Editing an antibody Fv against acylphosphatase

The starting design was an antibody Fv modelled against a helix of acylphosphatase and its neighbouring loops. All structures and outcomes here came from computer prediction, and none was confirmed by experiment.

Target: MSDLASVQIAVYGLVQGVFFRYFTEQKARQLGLTGYVRNLPQEGTVEVRAEGERNKLETLINYLKVGPPTAKVTDVTTKWSEYTGGYFAFHIRH

Starting design: VH: QVQLVQSGAEVKKPGSSVKVSCKVSGGSLRNYLYNWVRQAPGQGLEWMGRIITVFGFINYAQKFQGRVTITADESTSTAYMELSSLRSEDTAVYYCARGDDDGILDIWGQGTMVTVSS VL: DIQMTQSPSSLSASVGDRVTITCQASQDIYDWLNWYQHKPGKAPNLLISDASKLQTGVPSRFSGSGSGTHFTFTISSLQPEDIATYYCQHDLTADYLTFGQGTKLEIK

Backbone model:
């Protein structure tokens, strides 16, 4: 496939306890992406691993920069890597 | 103390619809998810769908897609579930259940018996 | 869809017995499994979240363990008030939430 990719994303701000993980899951599934989203309680951040078409991954990243109405996103960082095909769906991890 | 208070029991004919209400008492409807779960006689718990009120996302179980409509009204702090094209196998107790950001169903309504009989 | 299979479907035990109920998932659900108690005429009651986290106010005789695809719920010393149907539940499927078929527990 000409442009499948993987991305590791960290979301900073007021992002836990605001349904951020549910927002992410809905957007990722609508975009046809696989992977996971979880809270990192010690850091107060949200971690996302997503795989799929690069343009869809970039669209997801743009959604994450805004988040749901109850969130206040202050920063989003990304680390791109090669597509693994190791995820069958997108879901929330705890 | 927050409670979920559901509408009363209903008897319905096949082919009709039922709309069950779930009022949040002692708290706000906002910033939670509300699930609908039913139990037919002699059967286990069956998830029907949910609404995430903060952004209005609604998810339906595939079995009920096309027959169930879940809504919420913030002005009355009430969630609703409407099931159409009723059949005898839809006879059940219907529960609403609230979840927080983790999705764990920690507060349940008292249940609404819906009986579908010809 | 992730299928949840509980064992046994029913059981009968004496007061003071150790009771064990299992839940098998058709695919890896990590530790994202909850246990509920459902007594006749009452709404379901959450006992354990995330496989092993005992909820506030739940007696310490209740416990849970497991991860991946195999999970265990235990009552260390059965009490008369524990008569109920017990359900495992997860939220990792296209259906977003699935209950096991339930285990009906009775006292001899």
């Amino acid at each position: 496939m000409s442009d499948l990719a993987s991305v590791q994303i960290a979301v900073y701000g007021l992002v836990q306890g605001v349904f951020f993980r549910y927002f992410t899951e809905q957007k990722a599934r609508q975009l046809g992406l696989t992977g996971y989203v979880r809270n990192l309680p010690q850091e107060g951040t949200v971690e996302v691993r997503a795989e799929g078409e690069r343009n869809k991954l970039e669209t997801l990243i743009n959604y994450l920069k805004v988040g749901p109405p109850t969130a206040k996103v202050t920063d989003v960082t990304t680390k791109w890597s090669e597509y693994t095909g190791g995820y069958f769906a997108f879901h929330i991890r705890h | 103390q927050v409670q979920l208070v559901q509408s009363g029991a209903e008897v319905k004919k096949p082919g009709s619809s039922v709309k069950v209400s779930c009022k949040v008492s002692g708290g706000s409807l906002r910033n939670y998810l509300y699930n609908w779960v039913r139990q037919a006689p002699g059967q286990g718990l069956e998830w029907m769908g949910r609404i995430i009120t903060v952004f209005g996302f609604i998810n339906y179980a595939q079995k009920f897609q096309g027959r169930v409509t879940i809504t919420a009204d913030e002005s009355t702090s009430t969630a609703y579930m409407e099931l159409s094209s009723l059949r005898s196998e839809d006879t059940a107790v219907y529960y609403c259940a609230r979840g927080d950001d983790d999705g764990i169903l920690d507060i349940w309504g008292q249940g609404t018996m819906v009986t579908v009989s010809s | 869809d992730i299928q949840m299979t509980q064992s046994p479907s029913s059981l009968s035990a004496s007061v003071g017995d150790r009771v064990t109920i299992t839940c098998q998932a058709s695919q890896d659900i990590y530790d994202w499994l909850n246990w509920y108690q459902h007594k006749p005429g009452k709404a379901p009651n959450l006992l354990i979240s995330d496989a092993s986290k005992l909820q506030t106010g739940v007696p310490s005789r209740f416990s849970g363990s497991g991860s991946g695809t195999h999970f265990t719920f235990t009552i260390s010393s059965l009490q008369p008030e524990d008569i109920a149907t017990y359900y495992c539940q997860h939220d990792l499927t296209a259906d977003y939430l699935t209950f096991g078929q339930g285990t009906k527990l009775e006292i001899k």

Numbering runs sequentially along each chain. Binder residues are marked heavy or light, and unmarked residues are the target's.

Heavy L33 and CDR-H2 gathered around F19 and Y22, with heavy F57 resting on Q26. In CDR-H3, heavy D101 and D102 formed salt bridges with R21. The light chain met R29 and the tail around H91 to H94. This was the first template, meaning the best design so far.

1. Grafting heavy F57M and heavy D100F onto the template greatly loosened its predicted grip. The first edit removed a ring from Q26, and the second put a bulky hydrophobe where an acid had grazed F19. No reliable pose emerged, so the cause stayed unclear.

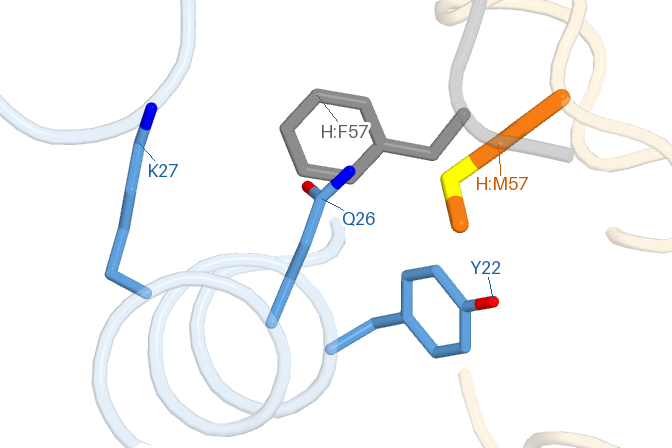
Heavy F57M near Y22, Q26 and K27, with the old side chain gray, the new one orange and target residues blue. Throughout, dashed lines are the polar contacts of just the one model drawn; a bond that most other predictions lack is treated as absent in the text.

2. The variant with heavy D101Y and heavy G103S had much lower predicted affinity. The aspartate had bonded to R21 and the G17 and F19 backbone, and the glycine's backbone to Y22. The variant could not be placed confidently, though losing that acid was a plausible cause.

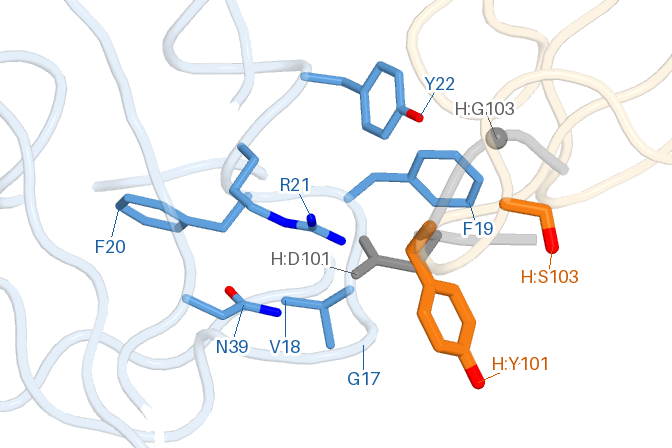
Heavy D101Y and G103S beside G17, F19, R21 and Y22.

3. For heavy F57Y, the predicted binding verdict was an improvement. This CDR-H2 ring still lay against Q26, and its new hydroxyl donated a hydrogen bond to E25, which phenylalanine cannot do. The pose also shifted, adding bonds from light W32 to H94 and the light A94 backbone to E25, so the gain may not have been purely local. This became the template.

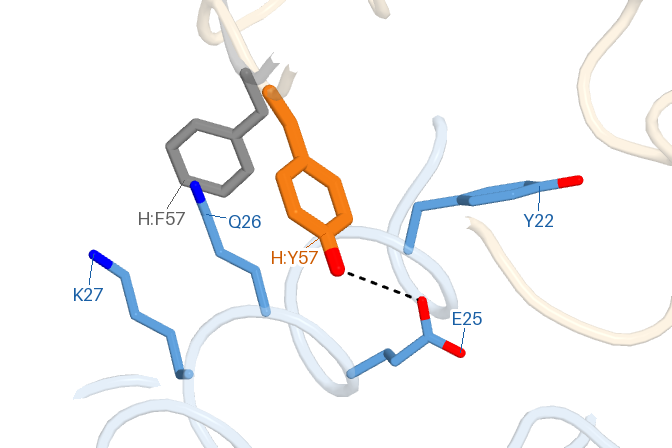
Heavy F57Y near Y22, E25 and Q26.

4. With heavy D100Y and light T93P, the binder was predicted to bind far more weakly than the template. Heavy D100 had only brushed F19, and light T93 had skimmed E25, R29 and I92. Extra bulk or proline's rigidity may have disturbed the CDR3 loops, but there was no dependable pose to check.

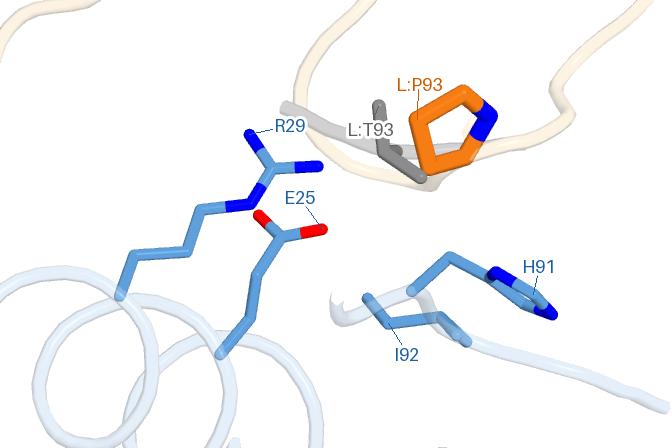
Light T93P, laid onto the earlier pose, near E25, R29, H91 and I92.

5. Adding light D31N left the predicted grip about the same. The CDR-L1 aspartate had hydrogen-bonded to H94, while asparagine made no lasting contact, suggesting that this bond was worth little. The template stayed.

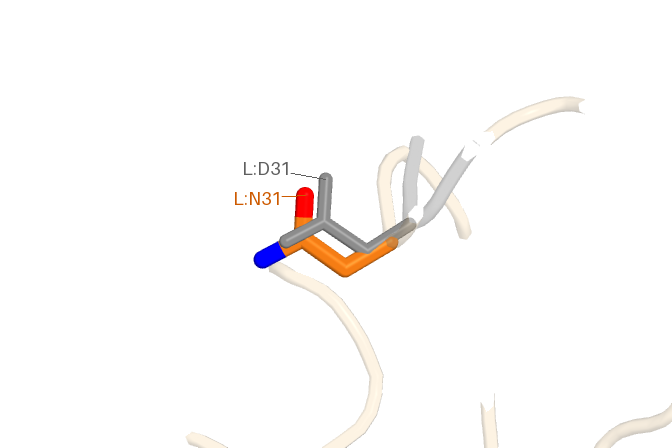
Light D31N, with the old binder laid onto the new pose and no target residue close enough to draw.

6. Heavy L33H with light W32L reduced the modelled affinity. Histidine kept the F19 contact but left Y22. Leucine still touched H94 but lacked tryptophan's hydrogen bond there and its packing on I92. The heavy Y57 bond to E25 also went, and neither edit could be singled out.

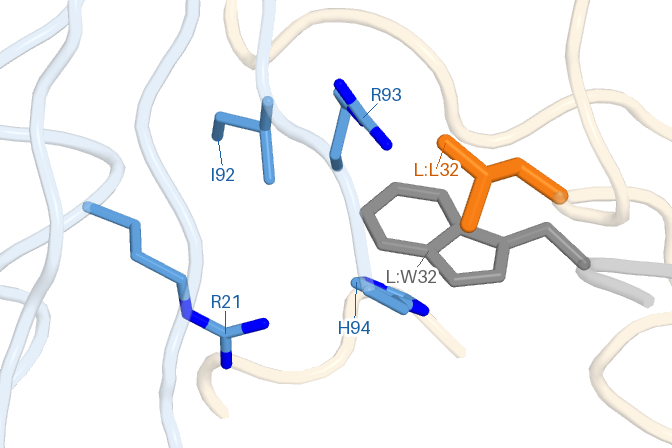
Light W32L near R21, I92, R93 and H94.

7. The computed verdict on heavy D101L with light Y30Q was much worse binding. Leucine still fitted against G17 and F19, but could neither pair with R21's charge nor accept a hydrogen bond from the F19 backbone. Glutamine scarcely reached R93, where the tyrosine had rested.

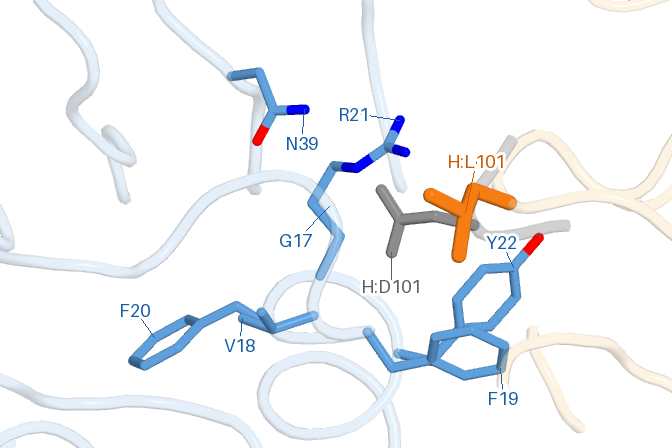
Heavy D101L beside G17, F19 and R21.

8. Tested alone, heavy D101P was predicted to bind more weakly than the template. Proline kept the G17 and F19 packing and a backbone bond to R21, but gave up the salt bridge and the bond to F19. Filling this site was apparently not enough without the carboxylate.

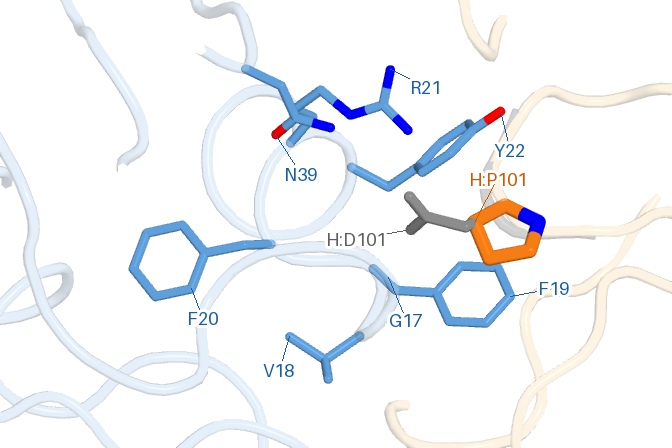
Heavy D101P beside G17, F19, R21 and Y22.

9. Introducing heavy F55Y and heavy Y57F loosened the predicted grip. The new tyrosine bonded to the F23 backbone and reached P69, but left Y22 and Q26. The phenylalanine lost the E25 bond, undoing variant 3. The two CDR-H2 positions did not seem interchangeable as homes for a hydroxyl.

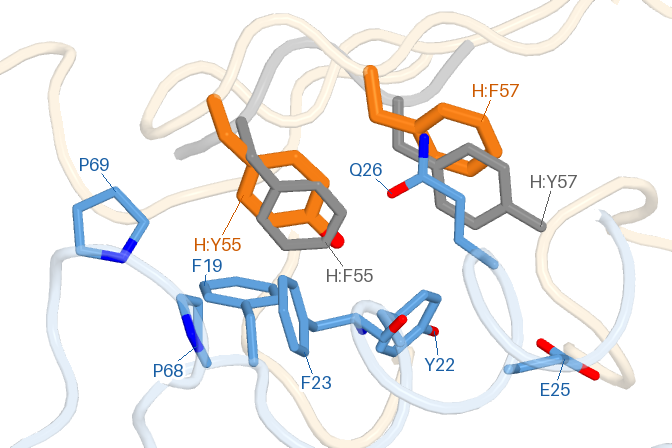
Heavy F55Y and Y57F among Y22, F23, E25, Q26 and P68.

10. The heavy D101Q and light W32N variant had lower computed affinity. Glutamine, polar but neutral, lost the R21 salt bridge and the F19 backbone bond. Asparagine hydrogen-bonded to H94 and the I92 backbone, but this evidently did not offset the losses, which included heavy Y57's bond to E25.

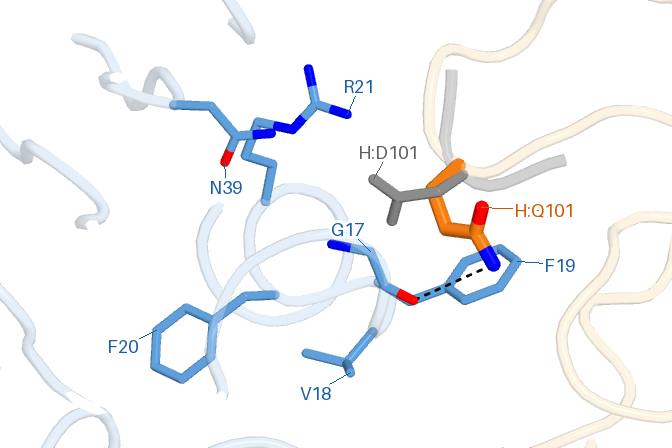
Heavy D101Q near G17, F19 and R21.

11. For heavy L33A with light Y30E, predicted binding improved. Alanine kept F19 and released Y22, while glutamate left R93 and only grazed H94. Heavy V54 moved from F19 to P69, and heavy F55 regained F19. The contacts did not readily explain the gain, especially as light D95 came near the like-charged E25. Both edits entered the template.

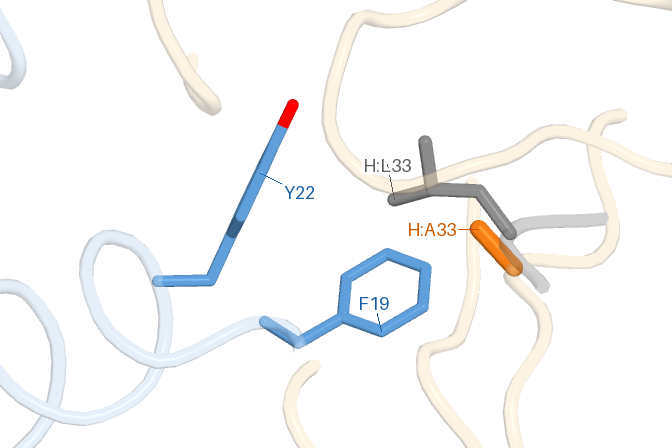
Heavy L33A near F19 and Y22.

12. Carrying heavy Y57K and heavy D101N, the binder was expected to bind much more weakly. The tyrosine had by now packed on Y22 and Q26 and bonded to E25 and R29, of which lysine kept only Q26. Asparagine resembles aspartate in shape, yet it replaced the R21 salt bridge with a hydrogen bond and lost the G17 and V18 backbone bonds.

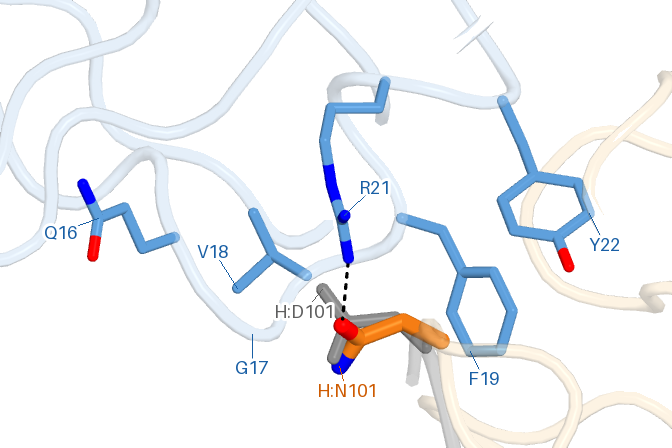
Heavy D101N beside G17, V18, F19 and R21.

13. Grafting on heavy F55L and light A94S tightened the predicted grip. Leucine gave up F19 and P68 but stayed on Y22 and F23, and its backbone bonded to Q26. In CDR-L3, serine traded alanine's I92 contact for packing on Y22 and a hydrogen bond to E25. Either a better hydrophobic fit or the added hydroxyl could have helped. Both edits were carried forward.

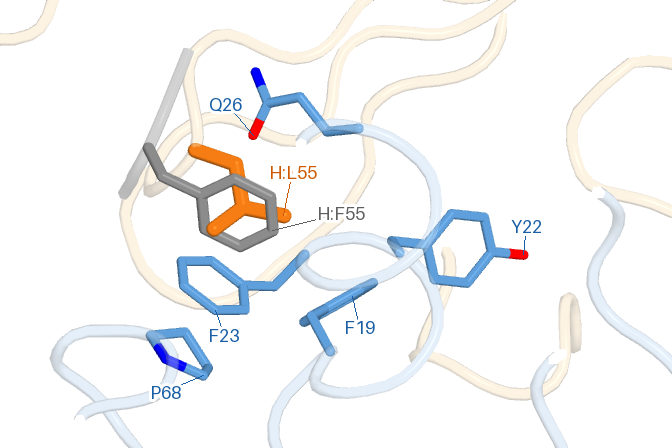
Heavy F55L among F19, Y22, F23, Q26 and P68.

14. Heavy L55S with light D28E lowered the modelled affinity. Serine lost leucine's packing on Y22 and F23 and only brushed Q26. Neither acid at light 28 made a stable contact, so the uncovered aromatic patch was the likelier cause.

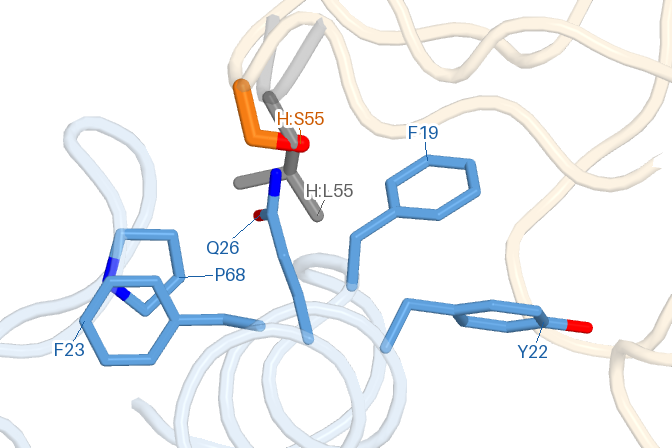
Heavy L55S near Y22, F23 and Q26.

15. On heavy D101S with light L92T, the predicted verdict was weaker binding. Serine lost the R21 salt bridge and the backbone bonds to G17, V18 and F19, while threonine gave up only a glancing touch on I92. Heavy Y57 also let go of E25 and R29. The missing carboxylate probably mattered most.

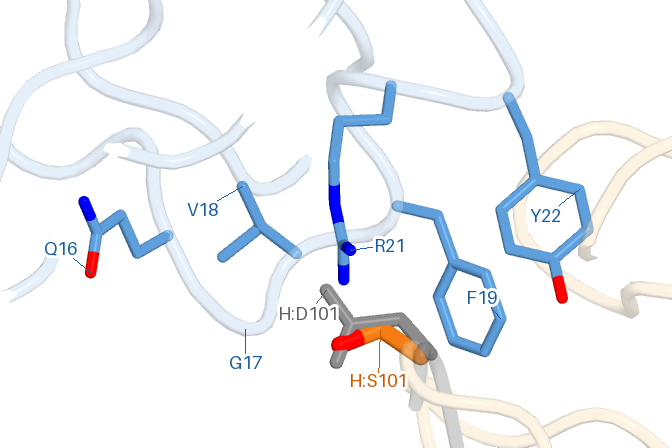
Heavy D101S beside G17, V18, F19 and R21.

16. With heavy G56D and heavy Y57T, the binder was computed to bind less strongly. The aspartate made no steady contact where glycine had grazed Q26. Threonine hydrogen-bonded to Q26 but seemed too short to replace tyrosine's reach to Y22, E25 and R29.

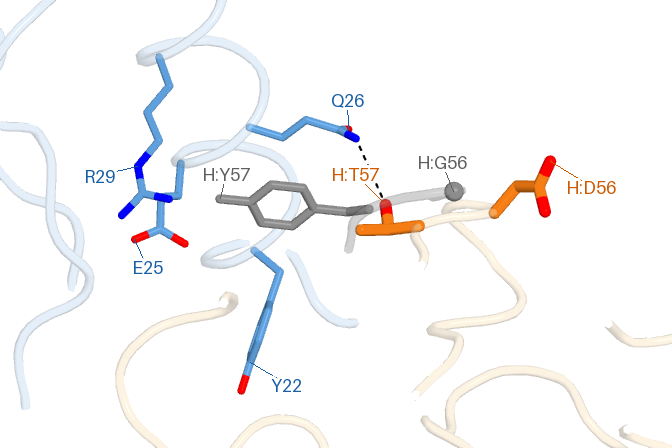
Heavy Y57T and G56D near Y22, E25, Q26 and R29.

17. Adding heavy I52L and heavy D101P greatly loosened the predicted grip. Leucine touched F19 and Y22 as isoleucine had, but proline kept only G17 from the aspartate's whole network. The drop was larger than in variant 8, though both the template and the companion edit differed.

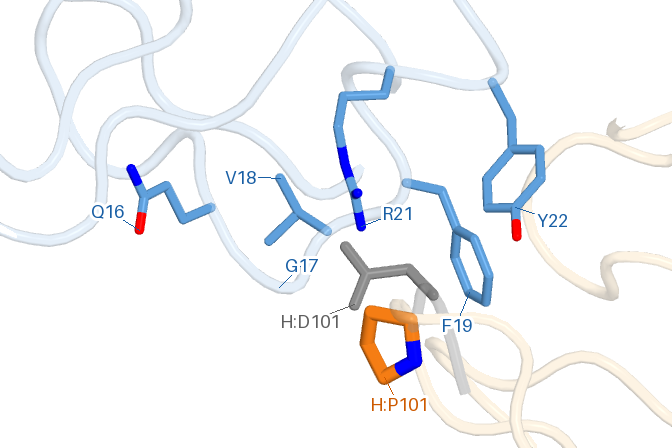
Heavy D101P near G17, V18, F19 and R21.

The best design overall was variant 13, which combined heavy L33A, F55L and F57Y with light Y30E and A94S. It had a confidently modelled interface and was predicted to bind far better than the start.

Final design: VH: QVQLVQSGAEVKKPGSSVKVSCKVSGGSLRNYAYNWVRQAPGQGLEWMGRIITVLGYINYAQKFQGRVTITADESTSTAYMELSSLRSEDTAVYYCARGDDDGILDIWGQGTMVTVSS VL: DIQMTQSPSSLSASVGDRVTITCQASQDIEDWLNWYQHKPGKAPNLLISDASKLQTGVPSRFSGSGSGTHFTFTISSLQPEDIATYYCQHDLTSDYLTFGQGTKLEIK

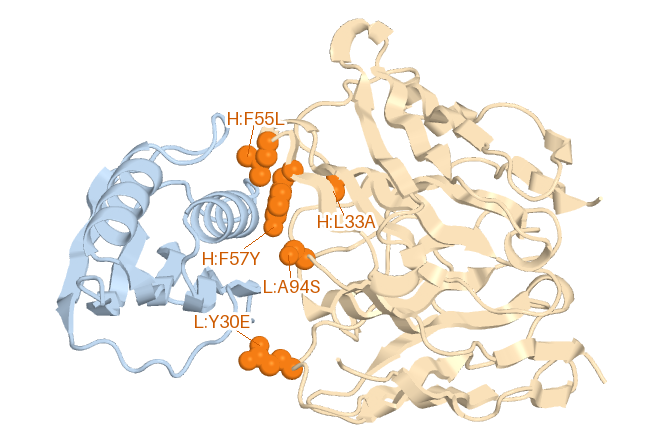
The whole final complex, with the target pale blue, the binder pale orange and the side chains changed from the start as orange spheres.

Against this target, the predictions most consistently favored aspartate at heavy 101, where a short, charged side chain could pair with R21 and accept hydrogen bonds from the G17 to F19 backbone. Heavy D102 gave R21 a second partner. They also favored tyrosine at heavy 57, with its ring on Y22 and Q26 and its hydroxyl reaching E25 and R29. This was the only gain traced to a single edit.

The F19, Y22 and F23 patch was best served by aliphatic side chains, namely heavy A33, I52 and L55. On the light chain, the favored design offered a small hydroxyl to E25 from S94, an acid to R29 from D95, and W32 against H94. Heavy A33, heavy L55, light E30 and light S94 arrived in pairs, so their individual worth remained uncertain.

The predictions argued against replacing heavy D101, even with a neutral lookalike, or heavy Y57. With less certainty, since other edits came along, they also disfavored serine or tyrosine at heavy 55, aromatics at heavy 100 and smaller residues at light 32.